Side-chain swaps in a nanobody against a divalent ion tolerance protein

The target is a divalent ion tolerance protein from Sphingomonadaceae, with this sequence: MNDIALLFSTFPSRVEAERVAETVLTERLAACVNILAPCHSIYRWQGAIERGDEVPALFKTVPQLAGQLRDRIAALHPYDLPTIEAWPVSAAAAVSDWIAAETG

The starting nanobody, numbered sequentially rather than by an antibody scheme, is: QVQLQESGGGLVQAGGSLRLSCVASGRYSDSSYMVWFRQAPGKERKFVAAIKDDDTGYAESVKGRFTISRDNAKNTVHLQMNSLKPEDTAVYYCHSVDASEGAAYWGKGTQVTVSS

All structures and binding changes here are computed predictions, not measurements.

The first mutant changes the binder's tyrosine 33 to tryptophan and valine 35 to glutamate, both in CDR1. Tyr33 rests against the target's helical Arg19 and Glu22, while Val35 has no steady contact. Computed binding goes up, and this mutant becomes the incumbent. Trp33 lies against the target's Val15 and Arg19 and hydrogen-bonds to Glu22, and the binder's Glu35 forms a salt bridge with Arg19. The broader ring and the charge pair could each contribute.

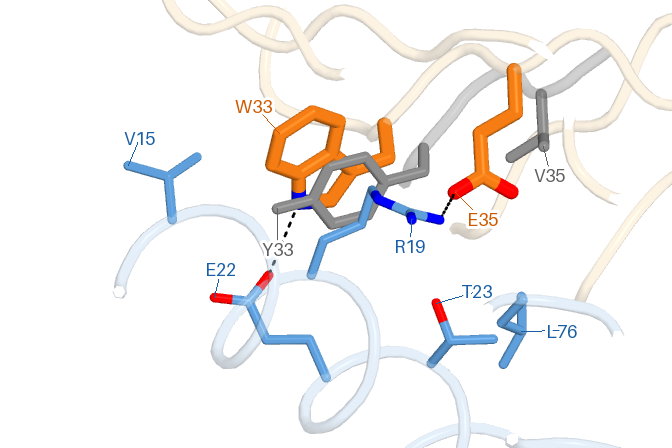
Tyrosine 33 to tryptophan and valine 35 to glutamate near the target's Val15, Arg19 and Glu22, with old side chains gray, new ones orange and target residues blue. Only one of the repeated predictions is pictured each time, with dashes for its possible hydrogen bonds; the text counts only contacts that most of the models share.

In CDR3, the next mutant takes valine 97 to asparagine and alanine 104 to glutamine. Val97 sits against the target's Thr23 and Thr26, and Ala104 grazes its Glu27. The result is a poorer predicted binder. Asn97 hydrogen-bonds to Thr26 and Gln104 to Glu27, but these bonds may not repay the loss of valine's nonpolar packing.

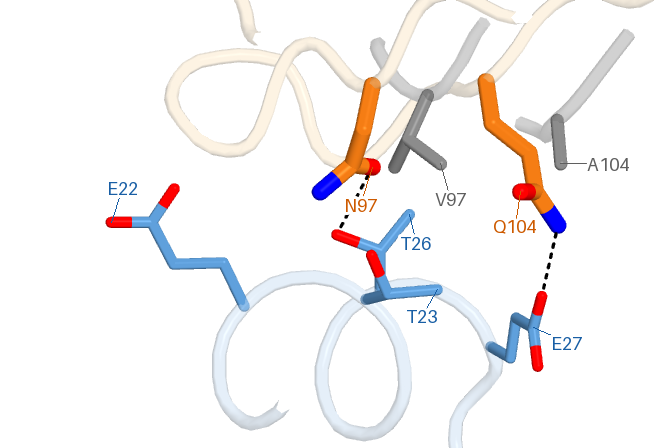
Valine 97 to asparagine and alanine 104 to glutamine, with the target's Thr23, Thr26 and Glu27.

Alanine 99 to glycine and glycine 102 to alanine alter two CDR3 residues that only brush the target's Thr26. Predicted binding is reduced. Both replacements still brush Thr26, so the contacts offer no explanation, although moving a glycine can change a loop's preferred shape.

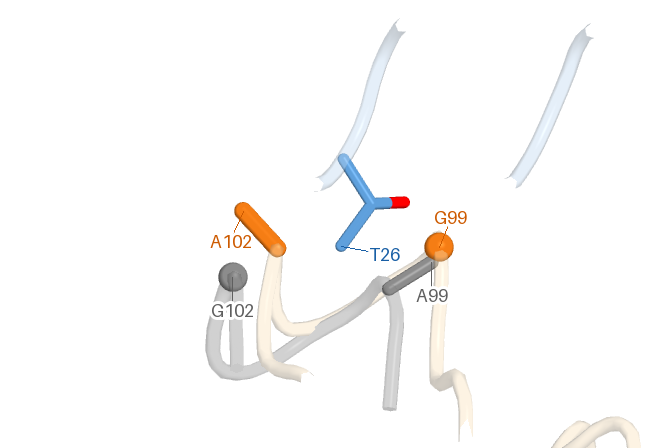
Alanine 99 to glycine and glycine 102 to alanine beside the target's Thr26.

In CDR2, lysine 52 to arginine is paired with aspartate 55 to glutamate. Lys52 forms a salt bridge with the target's Glu22, and Asp55 leans on its Val15. Predicted binding is essentially unchanged, and the incumbent stays. Both charges and both contacts survive, which probably explains the tolerance.

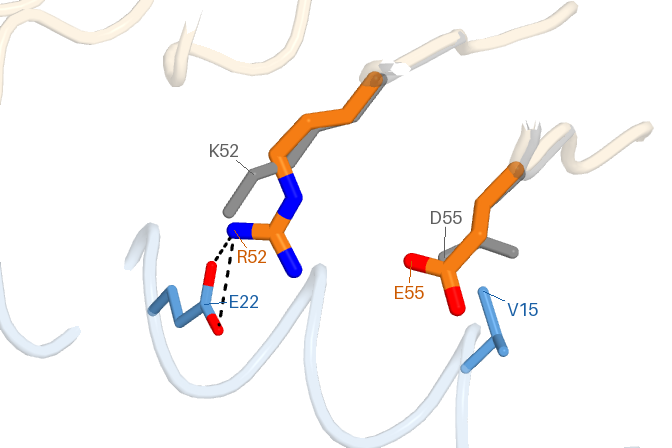
Lysine 52 to arginine and aspartate 55 to glutamate, with the target's Val15 and Glu22.

Another CDR3 mutant changes histidine 95 to valine and valine 97 to alanine. His95 lightly touches the target's Glu27 and Arg72, while Val97 meets its Thr23 and Thr26. Computed binding goes down. Val95 makes no steady contact and Ala97 hardly reaches Thr26, suggesting that the smaller side chains leave this patch underfilled.

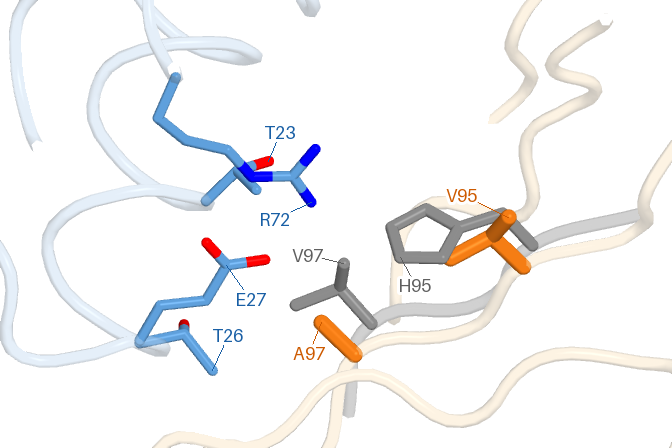
Histidine 95 to valine and valine 97 to alanine, with the target's Thr23, Thr26, Glu27 and Arg72.

Valine 97 to glutamine comes with aspartate 98 to glycine. The valine lies on the same two target threonines, and the aspartate skims Thr26. The pair is predicted to impair binding severely. No reliable pose emerges, so new contacts cannot be assigned. A polar replacement for valine and a looser CDR3 backbone are both possible causes.

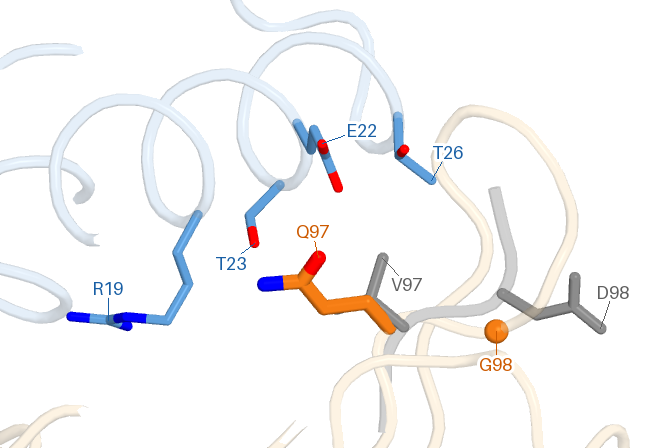
Valine 97 to glutamine and aspartate 98 to glycine, laid onto the incumbent's pose near the target's Thr23 and Thr26.

Lysine 52 to histidine and aspartate 55 to tyrosine replace the CDR2 residues that meet the target's Glu22 and Val15, respectively. This mutant is far inferior by the score, and its placement is uncertain. Histidine is shorter than lysine and mostly neutral, so it would probably forfeit the salt bridge, while tyrosine may be too bulky.

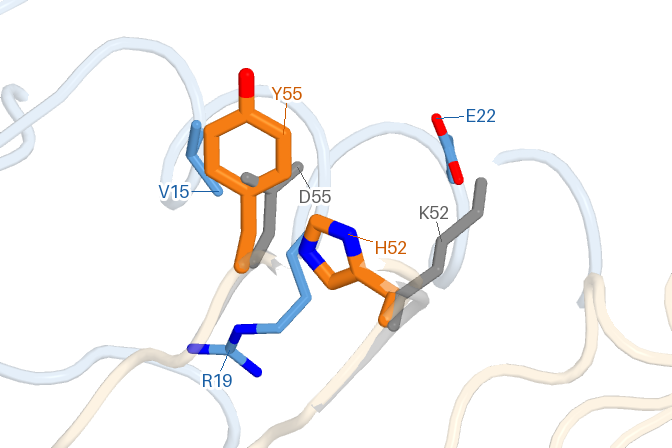
Lysine 52 to histidine and aspartate 55 to tyrosine, laid onto the incumbent's pose near the target's Val15 and Glu22.

The next swaps are tryptophan 33 to isoleucine and, in CDR2, tyrosine 58 to histidine. Trp33 contacts the target's Val15, Arg19 and Glu22, and the backbone of Tyr58 hydrogen-bonds to its Glu16. Predicted binding is reduced. Ile33 rests on Arg19 and Glu22 but has no side-chain donor, and His58 only grazes the target's Glu16 and Pro78. Either lost hydrogen bond could matter.

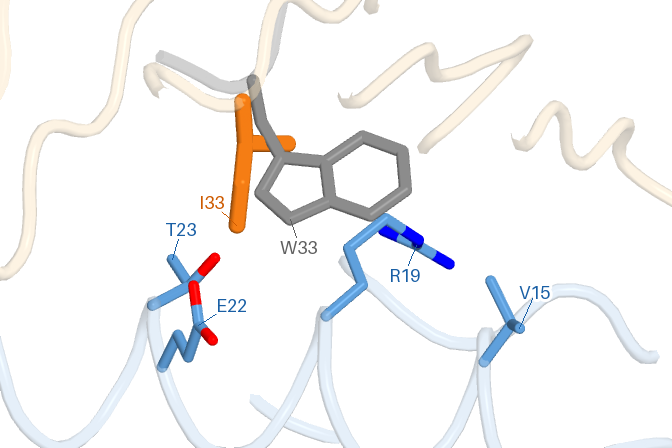
Tryptophan 33 to isoleucine, with the target's Val15, Arg19 and Glu22.

Tryptophan 33 to tyrosine restores the starting residue opposite the target's Arg19 and Glu22, alongside alanine 99 to glycine at the fringe of its Thr26. Computed binding goes down sharply. Tyr33 still lies against Arg19 and Glu22 but lacks tryptophan's hydrogen bond and Val15 contact, and Gly99 makes only glancing contacts. This suggests a preference for tryptophan, though Gly99 has now appeared in two poorer mutants.

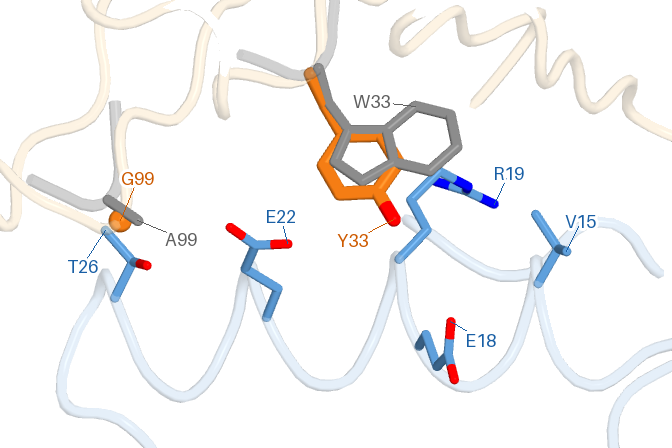
Tryptophan 33 to tyrosine and alanine 99 to glycine, with the target's Val15, Arg19, Glu22 and Thr26.

Glutamate 35 to phenylalanine and lysine 52 to arginine alter two salt-bridging residues, which pair with the target's Arg19 and Glu22, respectively. The mutant is a better predicted binder and becomes the incumbent. Arg52 keeps its bridge, and Phe35 lies against the target's Arg19 and Leu76. The binder also gains packing from Phe37 to Ala75 and from Val97 to Glu27, while losing it at Val15. Since Arg52 earlier accompanied no real change, the ring is the likelier cause: it can cover both leucine and arginine's hydrocarbon stem without the cost of burying a carboxylate.

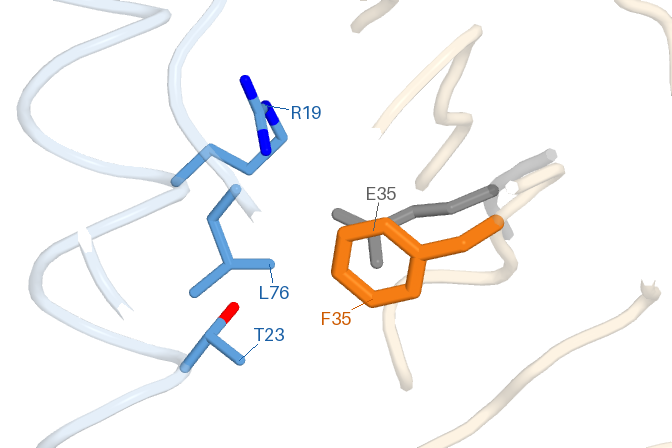
Glutamate 35 to phenylalanine, with the target's Arg19, Thr23 and Leu76.

Tyrosine 58 to asparagine is combined with valine 97 to tyrosine. Tyr58 makes its backbone bond to the target's Glu16, and Val97 now rests on the target's Thr26 and Glu27. Predicted binding is greatly reduced, with no dependable pose. A large ring may crowd the helix at position 97, or removing one may unsettle CDR2.

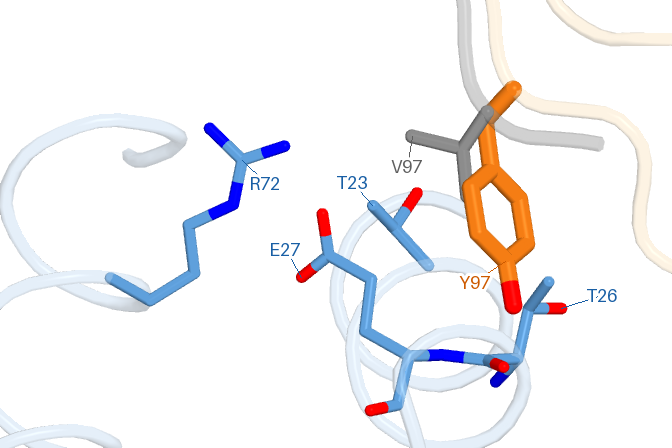
Valine 97 to tyrosine, laid onto the incumbent's pose near the target's Thr23, Thr26 and Glu27.

Phenylalanine 35 to leucine and tyrosine 58 to glutamate replace the ring spanning the target's Arg19 and Leu76 and the residue bonded to its Glu16. This mutant is inferior by the score. Leu35 meets Arg19 but misses Leu76, and the binder's Glu58 loses the backbone bond. Contacts with the target's Val15 return as those gained at Ala75 and Glu27 fade. Leucine may be too small, and Glu58 may be repelled by Glu16.

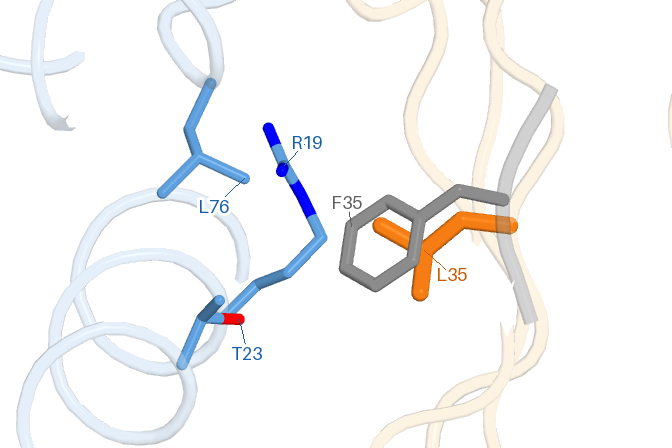
Phenylalanine 35 to leucine, with the target's Arg19, Thr23 and Leu76.

Threonine 56 to glycine and glycine 57 to asparagine change CDR2 residues that just reach the target's Val15 and Glu16, respectively. Computed binding goes down steeply, and the model cannot place the binder with confidence. Such light contacts hardly explain this, but the loop may depend on where its glycine sits.

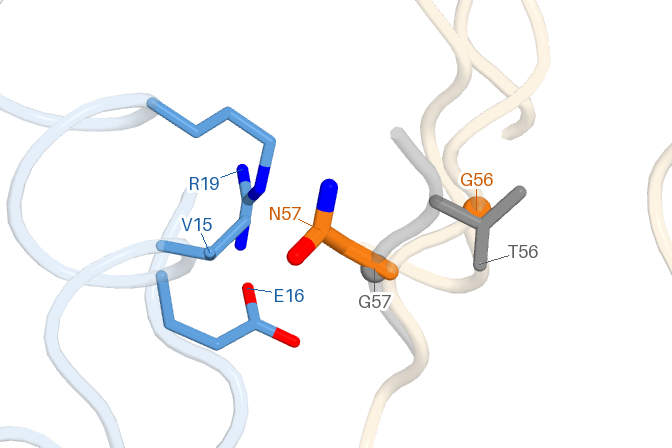
Threonine 56 to glycine and glycine 57 to asparagine, laid onto the incumbent's pose near the target's Val15 and Glu16.

Arginine 52 to lysine is joined by alanine 104 to glutamine. Arg52 pairs with the target's Glu22, while Ala104 has no steady partner. Predicted binding is improved, and both swaps pass into the new incumbent. Lys52 retains the salt bridge, and Gln104 reaches the target's Glu27 with a hydrogen bond. That added bond is a plausible cause, though it is not isolated, and it suggests that Asn97 was the liability when Gln104 first appeared.

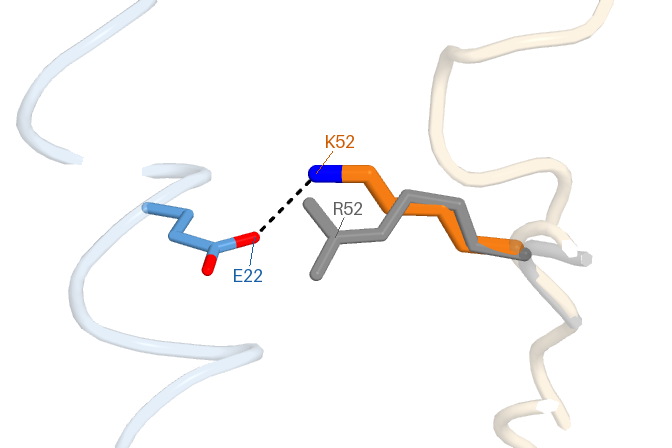
Arginine 52 to lysine beside the target's Glu22.

In CDR3, serine 100 to glutamate accompanies glycine 102 to asparagine. Ser100 has no steady contact, and Gly102 skims the target's Thr26 and Glu27. The mutant is a much poorer predicted binder, without a trustworthy pose. Negative charge near an acidic helix face might be responsible, as might the loss of glycine's flexibility.

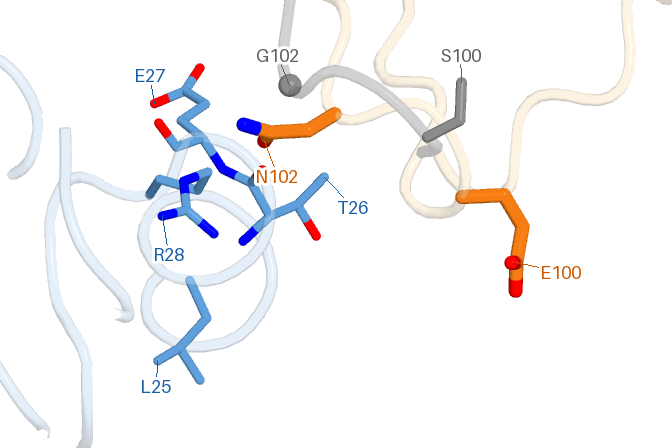
Serine 100 to glutamate and glycine 102 to asparagine, laid onto the incumbent's pose near the target's Thr26 and Glu27.

Aspartate 55 to glycine and histidine 95 to tryptophan remove a faint contact with the target's Val15 and a hydrogen bond to its Arg72, respectively. The swaps are predicted to impair binding greatly, leaving the pose unresolved. Tryptophan cannot accept a hydrogen bond as histidine does and may not fit, while glycine could loosen CDR2.

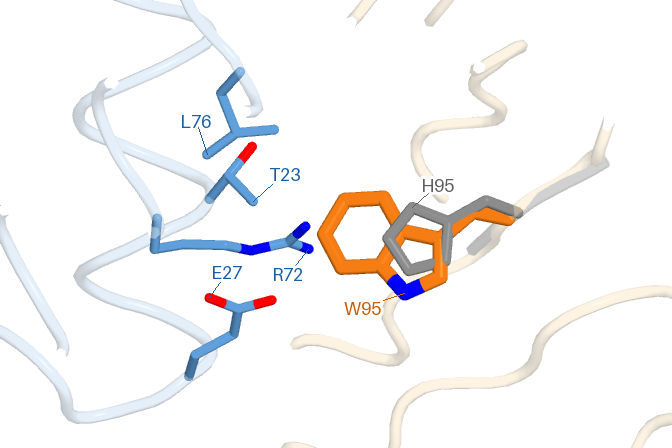
Histidine 95 to tryptophan, laid onto the incumbent's pose near the target's Glu27, Arg72 and Leu76.

Tryptophan 33 to threonine is tested with tyrosine 58 to phenylalanine. Trp33 covers the target's Arg19 and bonds to its Glu22, and Tyr58 bonds to its Glu16. Computed binding goes down by a wide margin. Phe58 preserves that backbone bond, whereas Thr33 abandons both partners and only brushes the target's Val15. The missing tryptophan is therefore the stronger suspect.

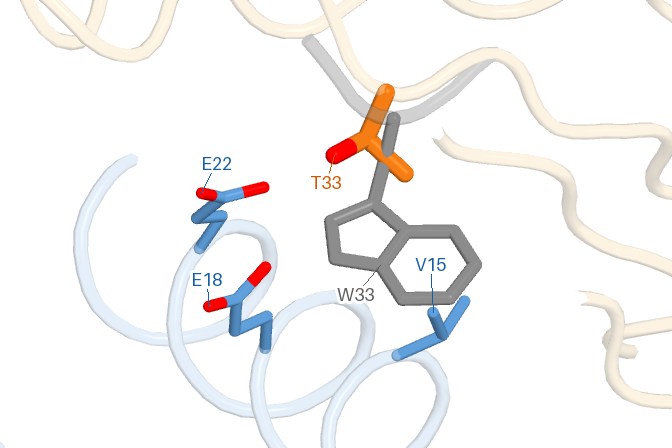
Tryptophan 33 to threonine, with the incumbent laid onto the mutant's pose near the target's Val15 and Glu22.

Aspartate 55 to leucine and alanine 59 to threonine alter CDR2 residues in slight contact with the target's Val15 and Pro78, respectively. Predicted binding is drastically reduced, and no convincing pose is found. The old contacts do not account for this, but aspartate may help shape the CDR2 turn.

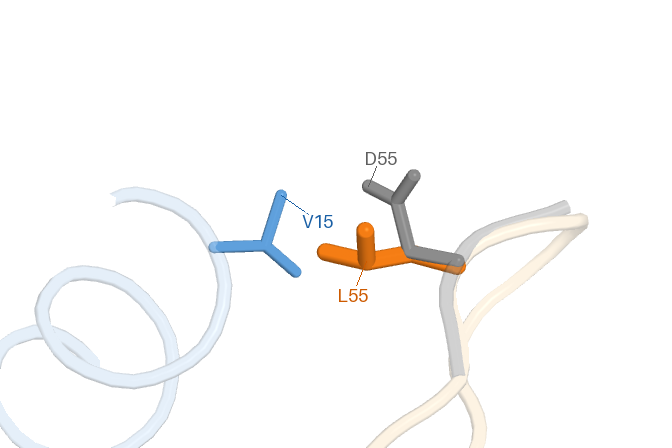
Aspartate 55 to leucine, laid onto the incumbent's pose beside the target's Val15.

The best design overall differs from the start by tyrosine 33 to tryptophan, valine 35 to phenylalanine and alanine 104 to glutamine. It is a far better predicted binder, with a confidently modelled interface, and its sequence is: QVQLQESGGGLVQAGGSLRLSCVASGRYSDSSWMFWFRQAPGKERKFVAAIKDDDTGYAESVKGRFTISRDNAKNTVHLQMNSLKPEDTAVYYCHSVDASEGAQYWGKGTQVTVSS

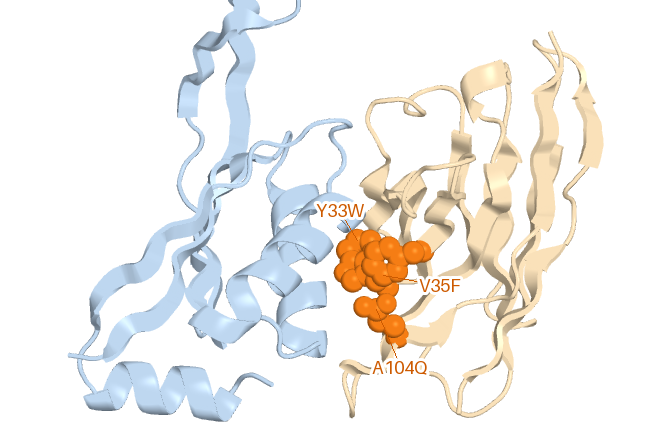
The final complex, with the target pale blue, the binder pale orange and the side chains that differ from the start as orange spheres.

Against this target, the predictions favor aromatic cover for Arg19, ringed by polar partners for the helix's glutamates. Binder position 33 does best with tryptophan, which lies on Arg19 and bonds to the target's Glu22. Position 35 does best with phenylalanine, spanning the target's Arg19, Thr23 and Leu76. Position 52 suits lysine or arginine opposite Glu22, and position 104 a glutamine that reaches the target's Glu27. Compact, nonpolar valine suits position 97, histidine at 95 bonds to the target's Arg72, and a six-membered ring at 58 accompanies the backbone bond to its Glu16.

The framework supplies the rest of the modelled interface, though it was never varied. The binder's Phe37 and Phe47 cover the target's stretch from Ala75 to Pro78, while its Lys46, Phe47 and Glu60 hydrogen-bond to the target backbone there and nearby.

With the caution that every swap came in a pair, the predictions argue against shrinking positions 33 or 35, losing the charge at 52 or the acid at 55, and replacing His95, Val97 or the glycines at 57 and 102. Even binder residues that scarcely touch the target may be holding its loops in shape.